# Nanobody substitutions against a thioredoxin family protein

The target is a thioredoxin family protein from Thermodesulfobacteriota.

Target sequence: MKIEVLGSGCKKCEELYENTKTALFELQKDIILEKISDVNYIAKMGVFMTPALVINGNVVSVGKSLSKDEIKTKILEYSKNE

Starting nanobody, numbered sequentially along the chain like the target: QVQLQESGGGSVQPGGSLTLSCAASGYTSSIVNMGWFRQAPGKENEGVAAIDISDGEITYADSVKGRFTISRDNAKDTVYLRMNSLKPEDTAIYYCASFARVRGRPILKLYWGQGTQVTVSS

All structures and outcomes here come from computation, and none has been measured by experiment.

## CDR1 and CDR2 beside the target's loops

The first candidate is N33L, in CDR1, where the binder's Asn33 only grazes the target's Phe48 and Val62. Introduce N33L and the prediction is a decline in binding, so the starting design remains the reference. The leucine settles against target Phe48, Met49 and Val62, but binder Ala50 loses Met49 and binder Leu108 loses Val62. A hydrophobic side chain looks well matched to this patch, yet it may simply displace neighbours that already cover it.

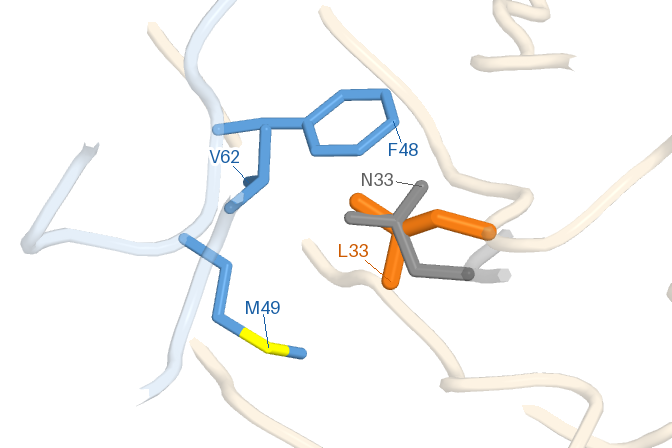
N33L beside target Phe48, Met49 and Val62, with the old side chain in gray, the new one in orange and the target's residues in blue. In every panel, a dashed line is a polar contact in that particular model; the text follows the consensus of the predictions, so the two can differ.

The next candidate is D52K+L108Y. Binder Asp52, in CDR2, forms a salt bridge with target Lys64. Binder Leu108, in CDR3, lies along the target strand from Val59 to Val62 and makes a backbone-to-backbone hydrogen bond with Val59. This pair sharply weakens predicted affinity, and the reference stands. The variant cannot be placed reliably on the target. A lysine facing Lys64 could be repelled, and a tyrosine could be too bulky for the strand, but their effects cannot be separated.

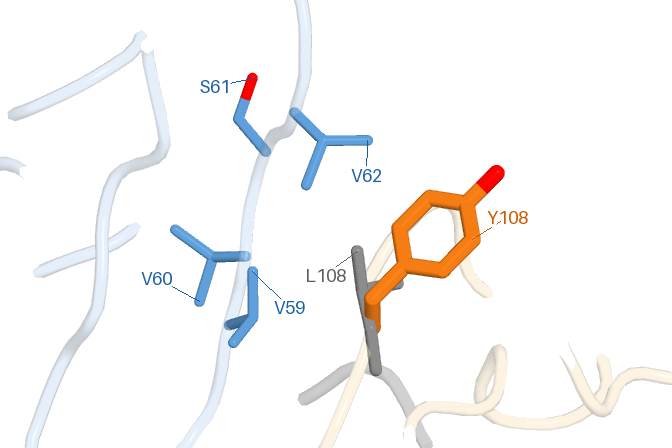
L108Y with target Val59, Val60, Ser61 and Val62.

D52E keeps the negative charge that pairs binder Asp52 with target Lys64 and lengthens the side chain by one carbon. For this binder, D52E is predicted to hinder binding severely, and it is dropped. Glu52 rests on target Met49 without bridging to Lys64, and binder Asp55 loses its own salt bridge to that lysine. A new bridge from binder Arg105 to target Glu82 does not compensate. The site appears to depend on aspartate's size and shape, since charge alone is not enough.

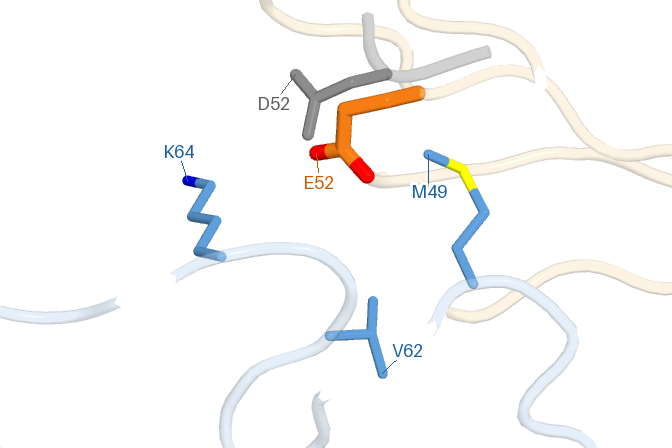
D52E with target Met49, Val62 and Lys64.

S54P replaces a CDR2 serine that hydrogen-bonds to target Lys64. The variant's modelled grip on the target is tighter than before, and it becomes the reference. Pro54 makes no lasting contact with the target, and the salt bridge from binder Asp52 to Lys64 also disappears, so the contacts do not explain the gain. Proline may favor a useful turn in the loop, though that is only a guess.

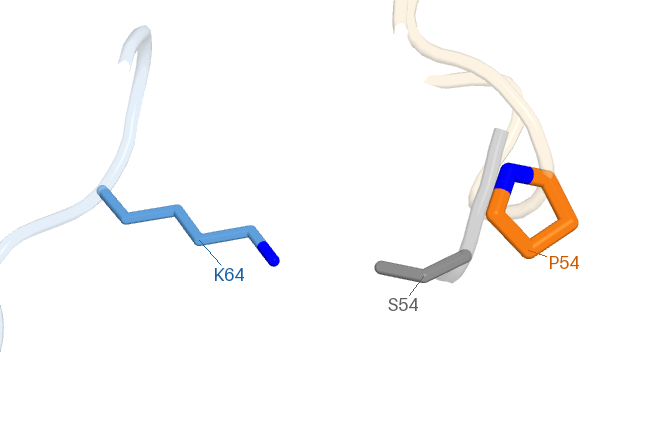
S54P near target Lys64.

## The flanks of CDR3 and CDR2

K109E reverses the charge of a CDR3 residue that has no persistent contact with the target. The variant is computed to bind more strongly than the reference, so K109E is carried forward alongside S54P. Glu109 also stays clear of the target, leaving no direct contact to account for the result. The target face includes Lys12, Lys44 and Lys64, so a more negative binder might suit it at a distance.

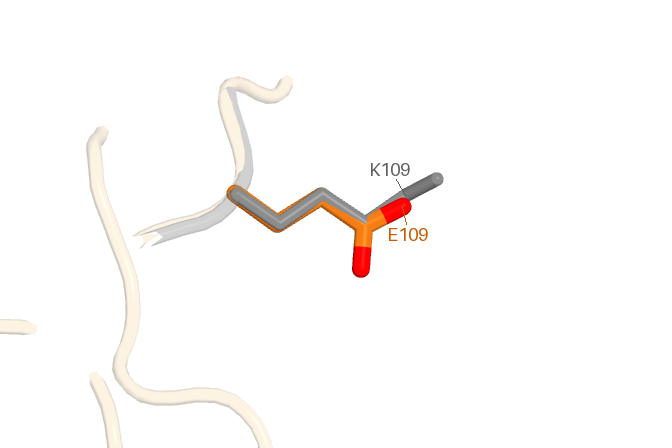
K109E, with no target residue close enough to be drawn.

In E57D+L110T, one substitution shortens binder Glu57, a CDR2 residue that forms a salt bridge with target Lys12 and leans on Met49. The other replaces binder Leu110, in CDR3, which sits against target Gly46. Introduce the pair and what you get is a steep decline in predicted binding, so neither is kept.

Asp57 no longer holds any target residue, and Thr110 only skims Met45 and Gly46. Elsewhere, binder Asp52 and Asp55 gain salt bridges to Lys64, and Ala50 meets Phe48. Against that, binder Phe37 loses Gly46, Asp52 loses Met49 and Thr59 loses Phe48. Both new side chains may be too short for their former roles, although neither can be blamed individually.

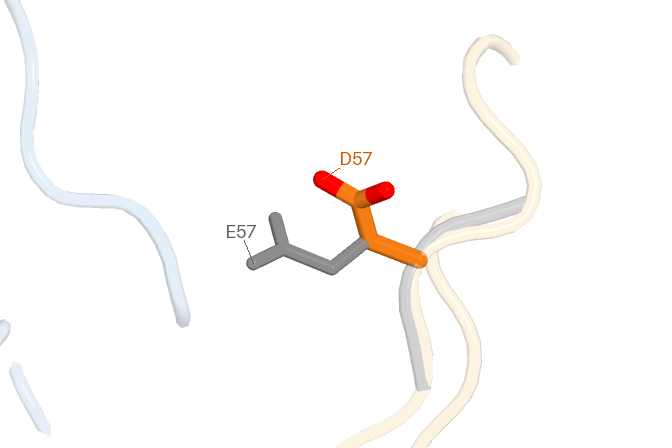
E57D, with the old binder laid onto the new pose and no target residue close enough to be drawn.

L110R puts a long, positively charged side chain where binder Leu110 meets target Gly46. This substitution greatly weakens computed affinity, and the reference is unchanged. Arg110 still lies against Gly46, and binder Ala61 gains contact with target Phe48, so the contacts offer little explanation. One possibility is that a positive charge is costly so near target Lys44, on a stretch of backbone that leucine covers without needing a polar partner.

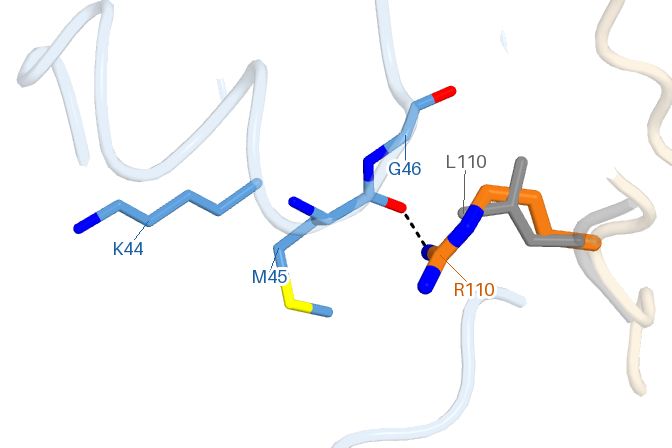
L110R with target Lys44, Met45 and Gly46.

T59Y+L108S enlarges binder Thr59, which touches target Phe48 from CDR2, and shrinks binder Leu108, which follows the target strand from Val59 to Val62. The combination is expected to hinder binding heavily and is set aside. No dependable bound arrangement emerges. Serine would give up leucine's hydrophobic cover of the strand, while tyrosine might crowd Phe48, and either could be responsible.

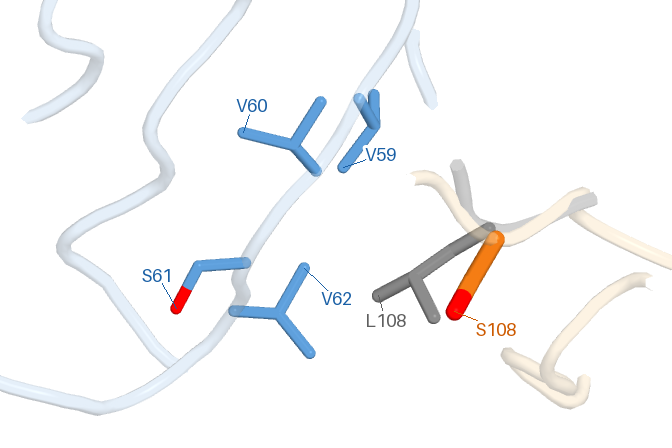
L108S, with the variant laid onto the earlier design's pose beside target Val59, Val60, Ser61 and Val62.

P54G+R103P changes binder Pro54 in CDR2 and Arg103 in CDR3, neither of which is in steady touch with the target. The predicted grip is tighter than before, and the new reference carries Gly54, Pro103 and Glu109. The substituted residues remain out of contact, but binder Asp52 and Asp55 now form salt bridges with target Lys64. Glycine may let CDR2 turn these aspartates toward the lysine, while proline may stiffen CDR3 and also removes a positive charge. The gain belongs to the pair, as neither substitution is tested alone.

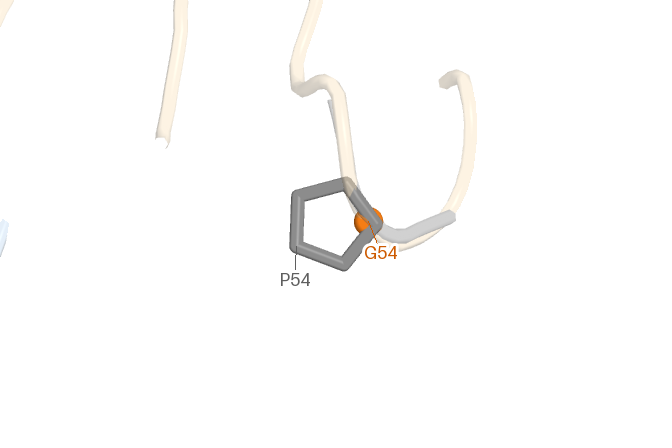
P54G, with no target residue close enough to be drawn.

## The target's strand, terminal helix and neighbouring loops

I107F places an aromatic ring in CDR3, where binder Ile107 nestles against target Asn58 on the strand and Tyr78 on the C-terminal helix. The variant is modelled to bind less strongly than the reference and is not retained. Phe107 keeps Asn58 but loses Tyr78, and binder Leu108 stops packing against target Val59. The ring probably fits poorly between strand and helix, disturbing its neighbour as well.

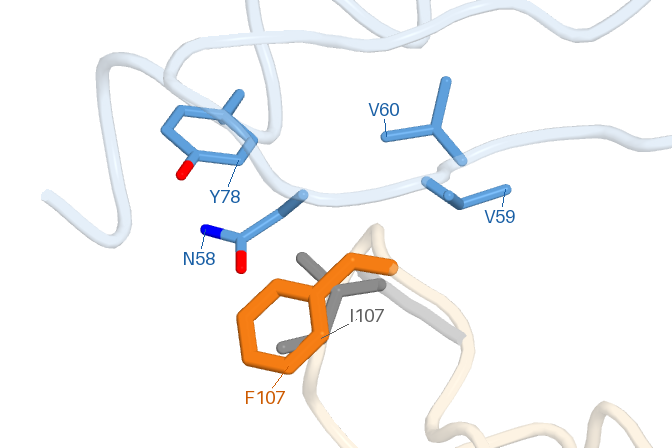
I107F with target Asn58, Val59, Val60 and Tyr78.

D52P replaces binder Asp52, which in the current reference touches target Met49 and forms a salt bridge with Lys64. Introduce D52P and the model gives a large decline in binding, so the aspartate stays. Pro52 keeps the Met49 contact but has no charge to offer Lys64. Binder Asp55 also loses Lys64 and Glu57 loses Met49, although Asn33 gains Met49.

As with D52E, the disruption spreads to Asp55, suggesting that Asp52 helps organize CDR2. Its own salt bridge is unlikely to be the whole story, because S54P improves the prediction while losing that bridge.

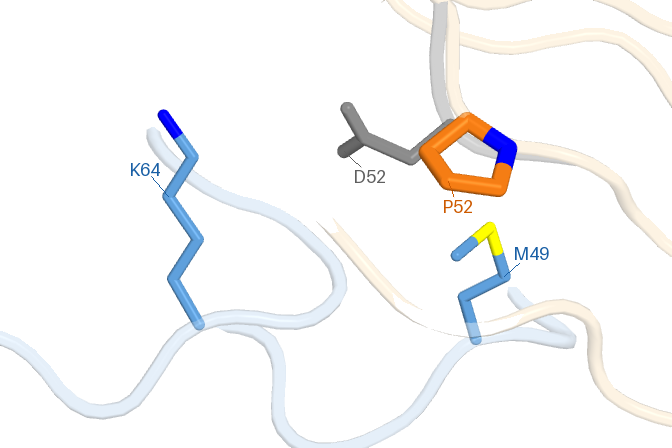
D52P with target Met49 and Lys64.

P106L+L110H alters CDR3 at two places. Binder Pro106 rests on target Glu77, Tyr78, Asn81 and Glu82 at the end of the helix, and binder Leu110 rests on Gly46. The pair weakens predicted affinity, and the reference holds.

Leu106 contacts target Lys74, Glu77 and Tyr78 and gains a backbone hydrogen bond to Glu82. His110 stays against Gly46 and hydrogen-bonds to its backbone. However, binder Ile107 loses Tyr78 and binder Trp112 loses Gly46. The added hydrogen bonds apparently do not repay the disturbed packing nearby, though the cost cannot be assigned to either substitution.

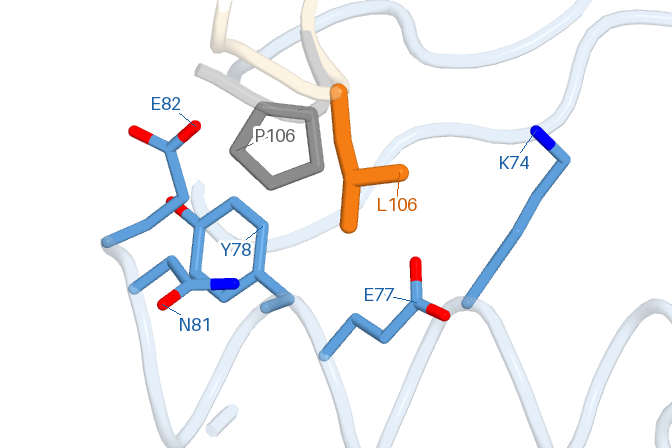
P106L with target Lys74, Glu77, Tyr78, Asn81 and Glu82.

F99Y adds a hydroxyl to binder Phe99, whose CDR3 ring lies against target Gly46, Val47, Val59 and Val62. For this binder, F99Y is computed to be roughly binding-neutral, and the reference keeps phenylalanine. Tyr99 preserves the packing and adds a hydrogen bond to the backbone of target Met45. The ring probably does the main work, with the new bond perhaps just offsetting the cost of taking a hydroxyl out of water.

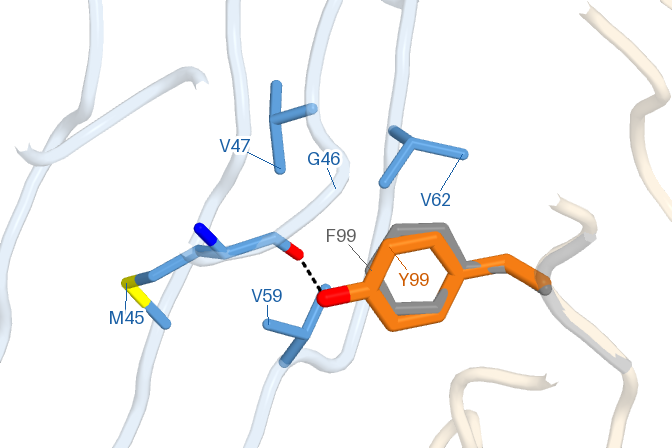
F99Y with target Met45, Gly46, Val47, Val59 and Val62.

P106V exchanges binder Pro106, seated on target Glu77, Tyr78, Asn81 and Glu82, for a branched side chain of similar size. The expected grip is about the same as before, so the reference does not change. Val106 keeps Glu77 and Tyr78 while letting go of Asn81 and Glu82. This suggests that compact packing on Glu77 and Tyr78 is sufficient and that the proline ring itself is not essential.

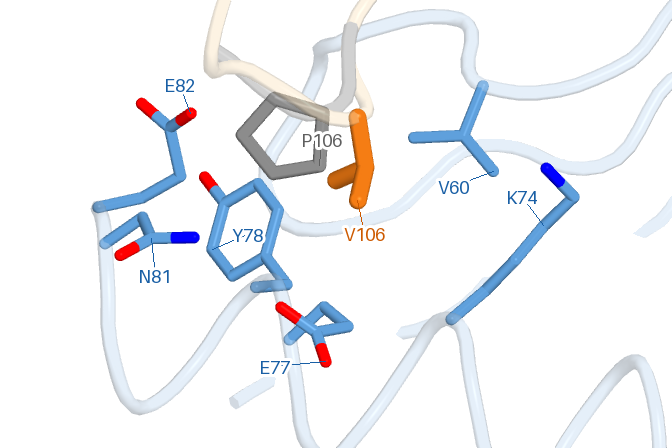
P106V with target Val60, Lys74, Glu77, Tyr78, Asn81 and Glu82.

L108E brings a negative charge to binder Leu108, which covers target Val59 through Val62 and pairs its backbone with Val59. The variant is predicted to bind far less strongly than the reference and is discarded. It has no trustworthy modelled position on the target. Burying a carboxylate against this valine-rich strand is likely to be costly. Because the substitution stands alone, it shows that changing Leu108 can be enough to unsettle the modelled complex.

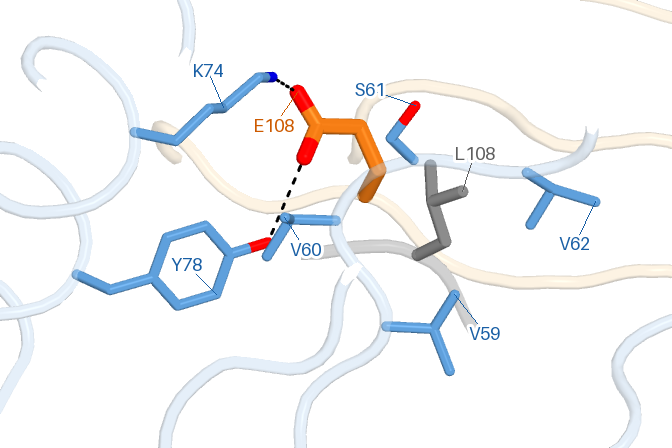
L108E with target Val59, Val60, Ser61, Val62, Lys74 and Tyr78.

P106G removes the ring with which binder Pro106 meets target Glu77, Tyr78, Asn81 and Glu82. Introduce P106G and predicted binding declines, so proline stays. Gly106 merely brushes target Val60, Glu77 and Asn81, and no longer reaches Tyr78. Together with the valine result, this points to a need for some compact bulk against the helix. Glycine may also leave the loop too flexible.

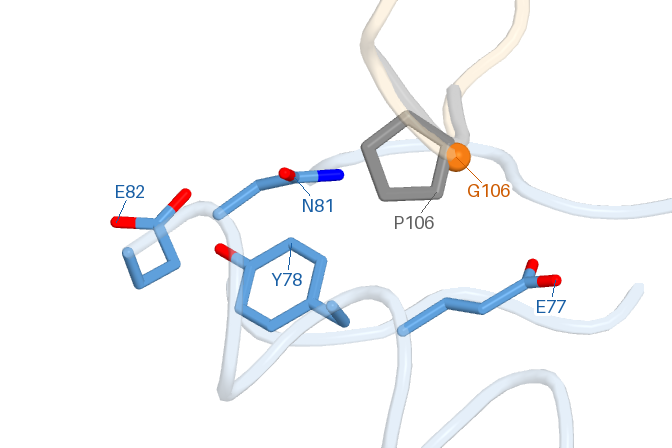
P106G with target Glu77, Tyr78, Asn81 and Glu82.

L108G strips the side chain from binder Leu108, which lies along target Val59 to Val62 next to its backbone hydrogen bond with Val59. This substitution drastically weakens modelled affinity and is not adopted. Gly108 retains the backbone bond, but the packing on the strand is gone and the binder shifts on the target. Binder Ala97 and Leu110 move onto target Phe48, while framework Phe37 loses Ala43, Gly46 and Val47. Backbone pairing alone seems unable to hold the orientation, which fits the poor predictions for every candidate that replaces this leucine.

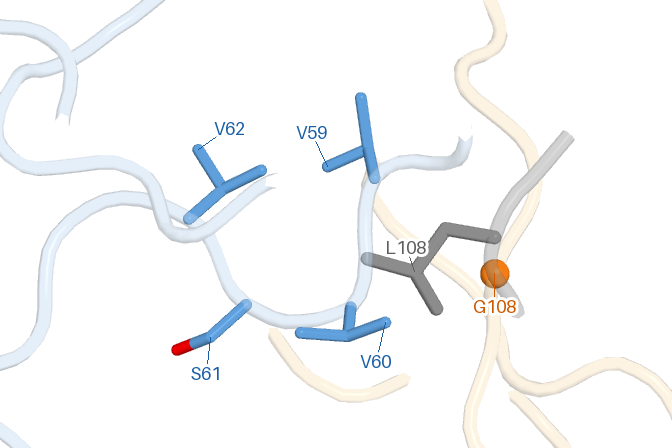
L108G with target Val59, Val60, Ser61 and Val62.

I107V trims one carbon from binder Ile107, between target Asn58 and Tyr78. It is predicted to leave binding essentially unchanged, and the reference keeps isoleucine. Val107 maintains contact with both Asn58 and Tyr78. Given the loss with phenylalanine, a modest, branched aliphatic side chain seems to be what fits here.

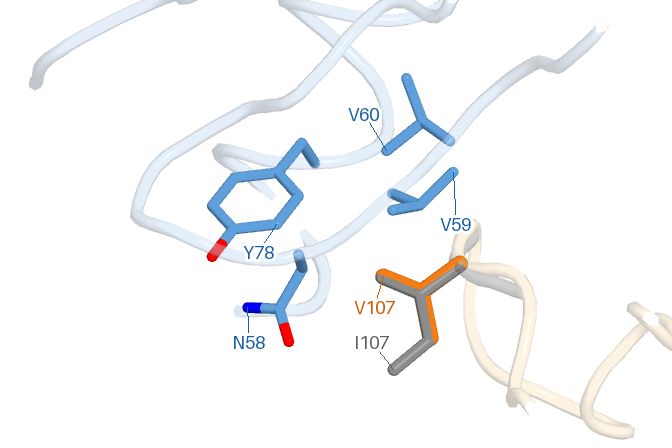
I107V with target Asn58, Val59, Val60 and Tyr78.

## The interface as a whole

The best design overall is the reference established by P54G+R103P, which differs from the start by S54G+R103P+K109E. It is predicted to bind far better than the starting nanobody, and its interface is modelled with confidence. None of the substituted residues makes steady contact with the target, so their benefit is presumably indirect.

Final sequence: QVQLQESGGGSVQPGGSLTLSCAASGYTSSIVNMGWFRQAPGKENEGVAAIDIGDGEITYADSVKGRFTISRDNAKDTVYLRMNSLKPEDTAIYYCASFARVPGRPILELYWGQGTQVTVSS

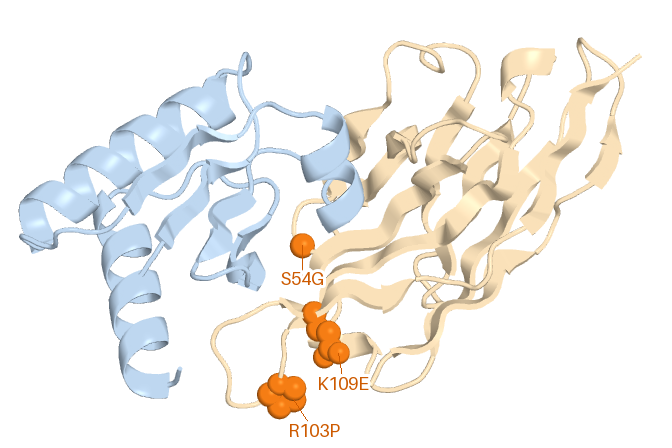
The whole final complex, with the target in pale blue, the binder in pale orange and the side chains that differ from the start as orange spheres.

The predictions favor a binder with a hydrophobic CDR3 laid against the target's strand and the loop around Gly46. Leucine at binder position 108 is central, combining backbone pairing to target Val59 with side-chain cover through Val62. Position 99 suits an aromatic ring, either phenylalanine or tyrosine, and position 110 does best with leucine against Gly46. Toward the helix, proline or valine at 106 and isoleucine or valine at 107 maintain contact with target Tyr78. Framework Phe37, Glu44 and Trp112, and the salt bridge from binder Arg105 to target Glu82, also contribute contacts, though their importance is untested.

In CDR2, the predictions favor aspartate at 52, with Asp55 beside it facing target Lys64. They also support keeping Glu57 within reach of target Lys12, although it is only changed as part of a pair. Away from direct contact, they favor glutamate at 109 and the combination of Gly54 with Pro103.

The substitutions to avoid, on these predictions, are glutamate or proline at 52, glutamate or glycine at 108, arginine at 110, glycine at 106, phenylalanine at 107 and leucine at 33. An added hydrogen bond or hydrophobic contact is not enough to improve predicted binding here, particularly when it costs a neighbouring residue its place on the target.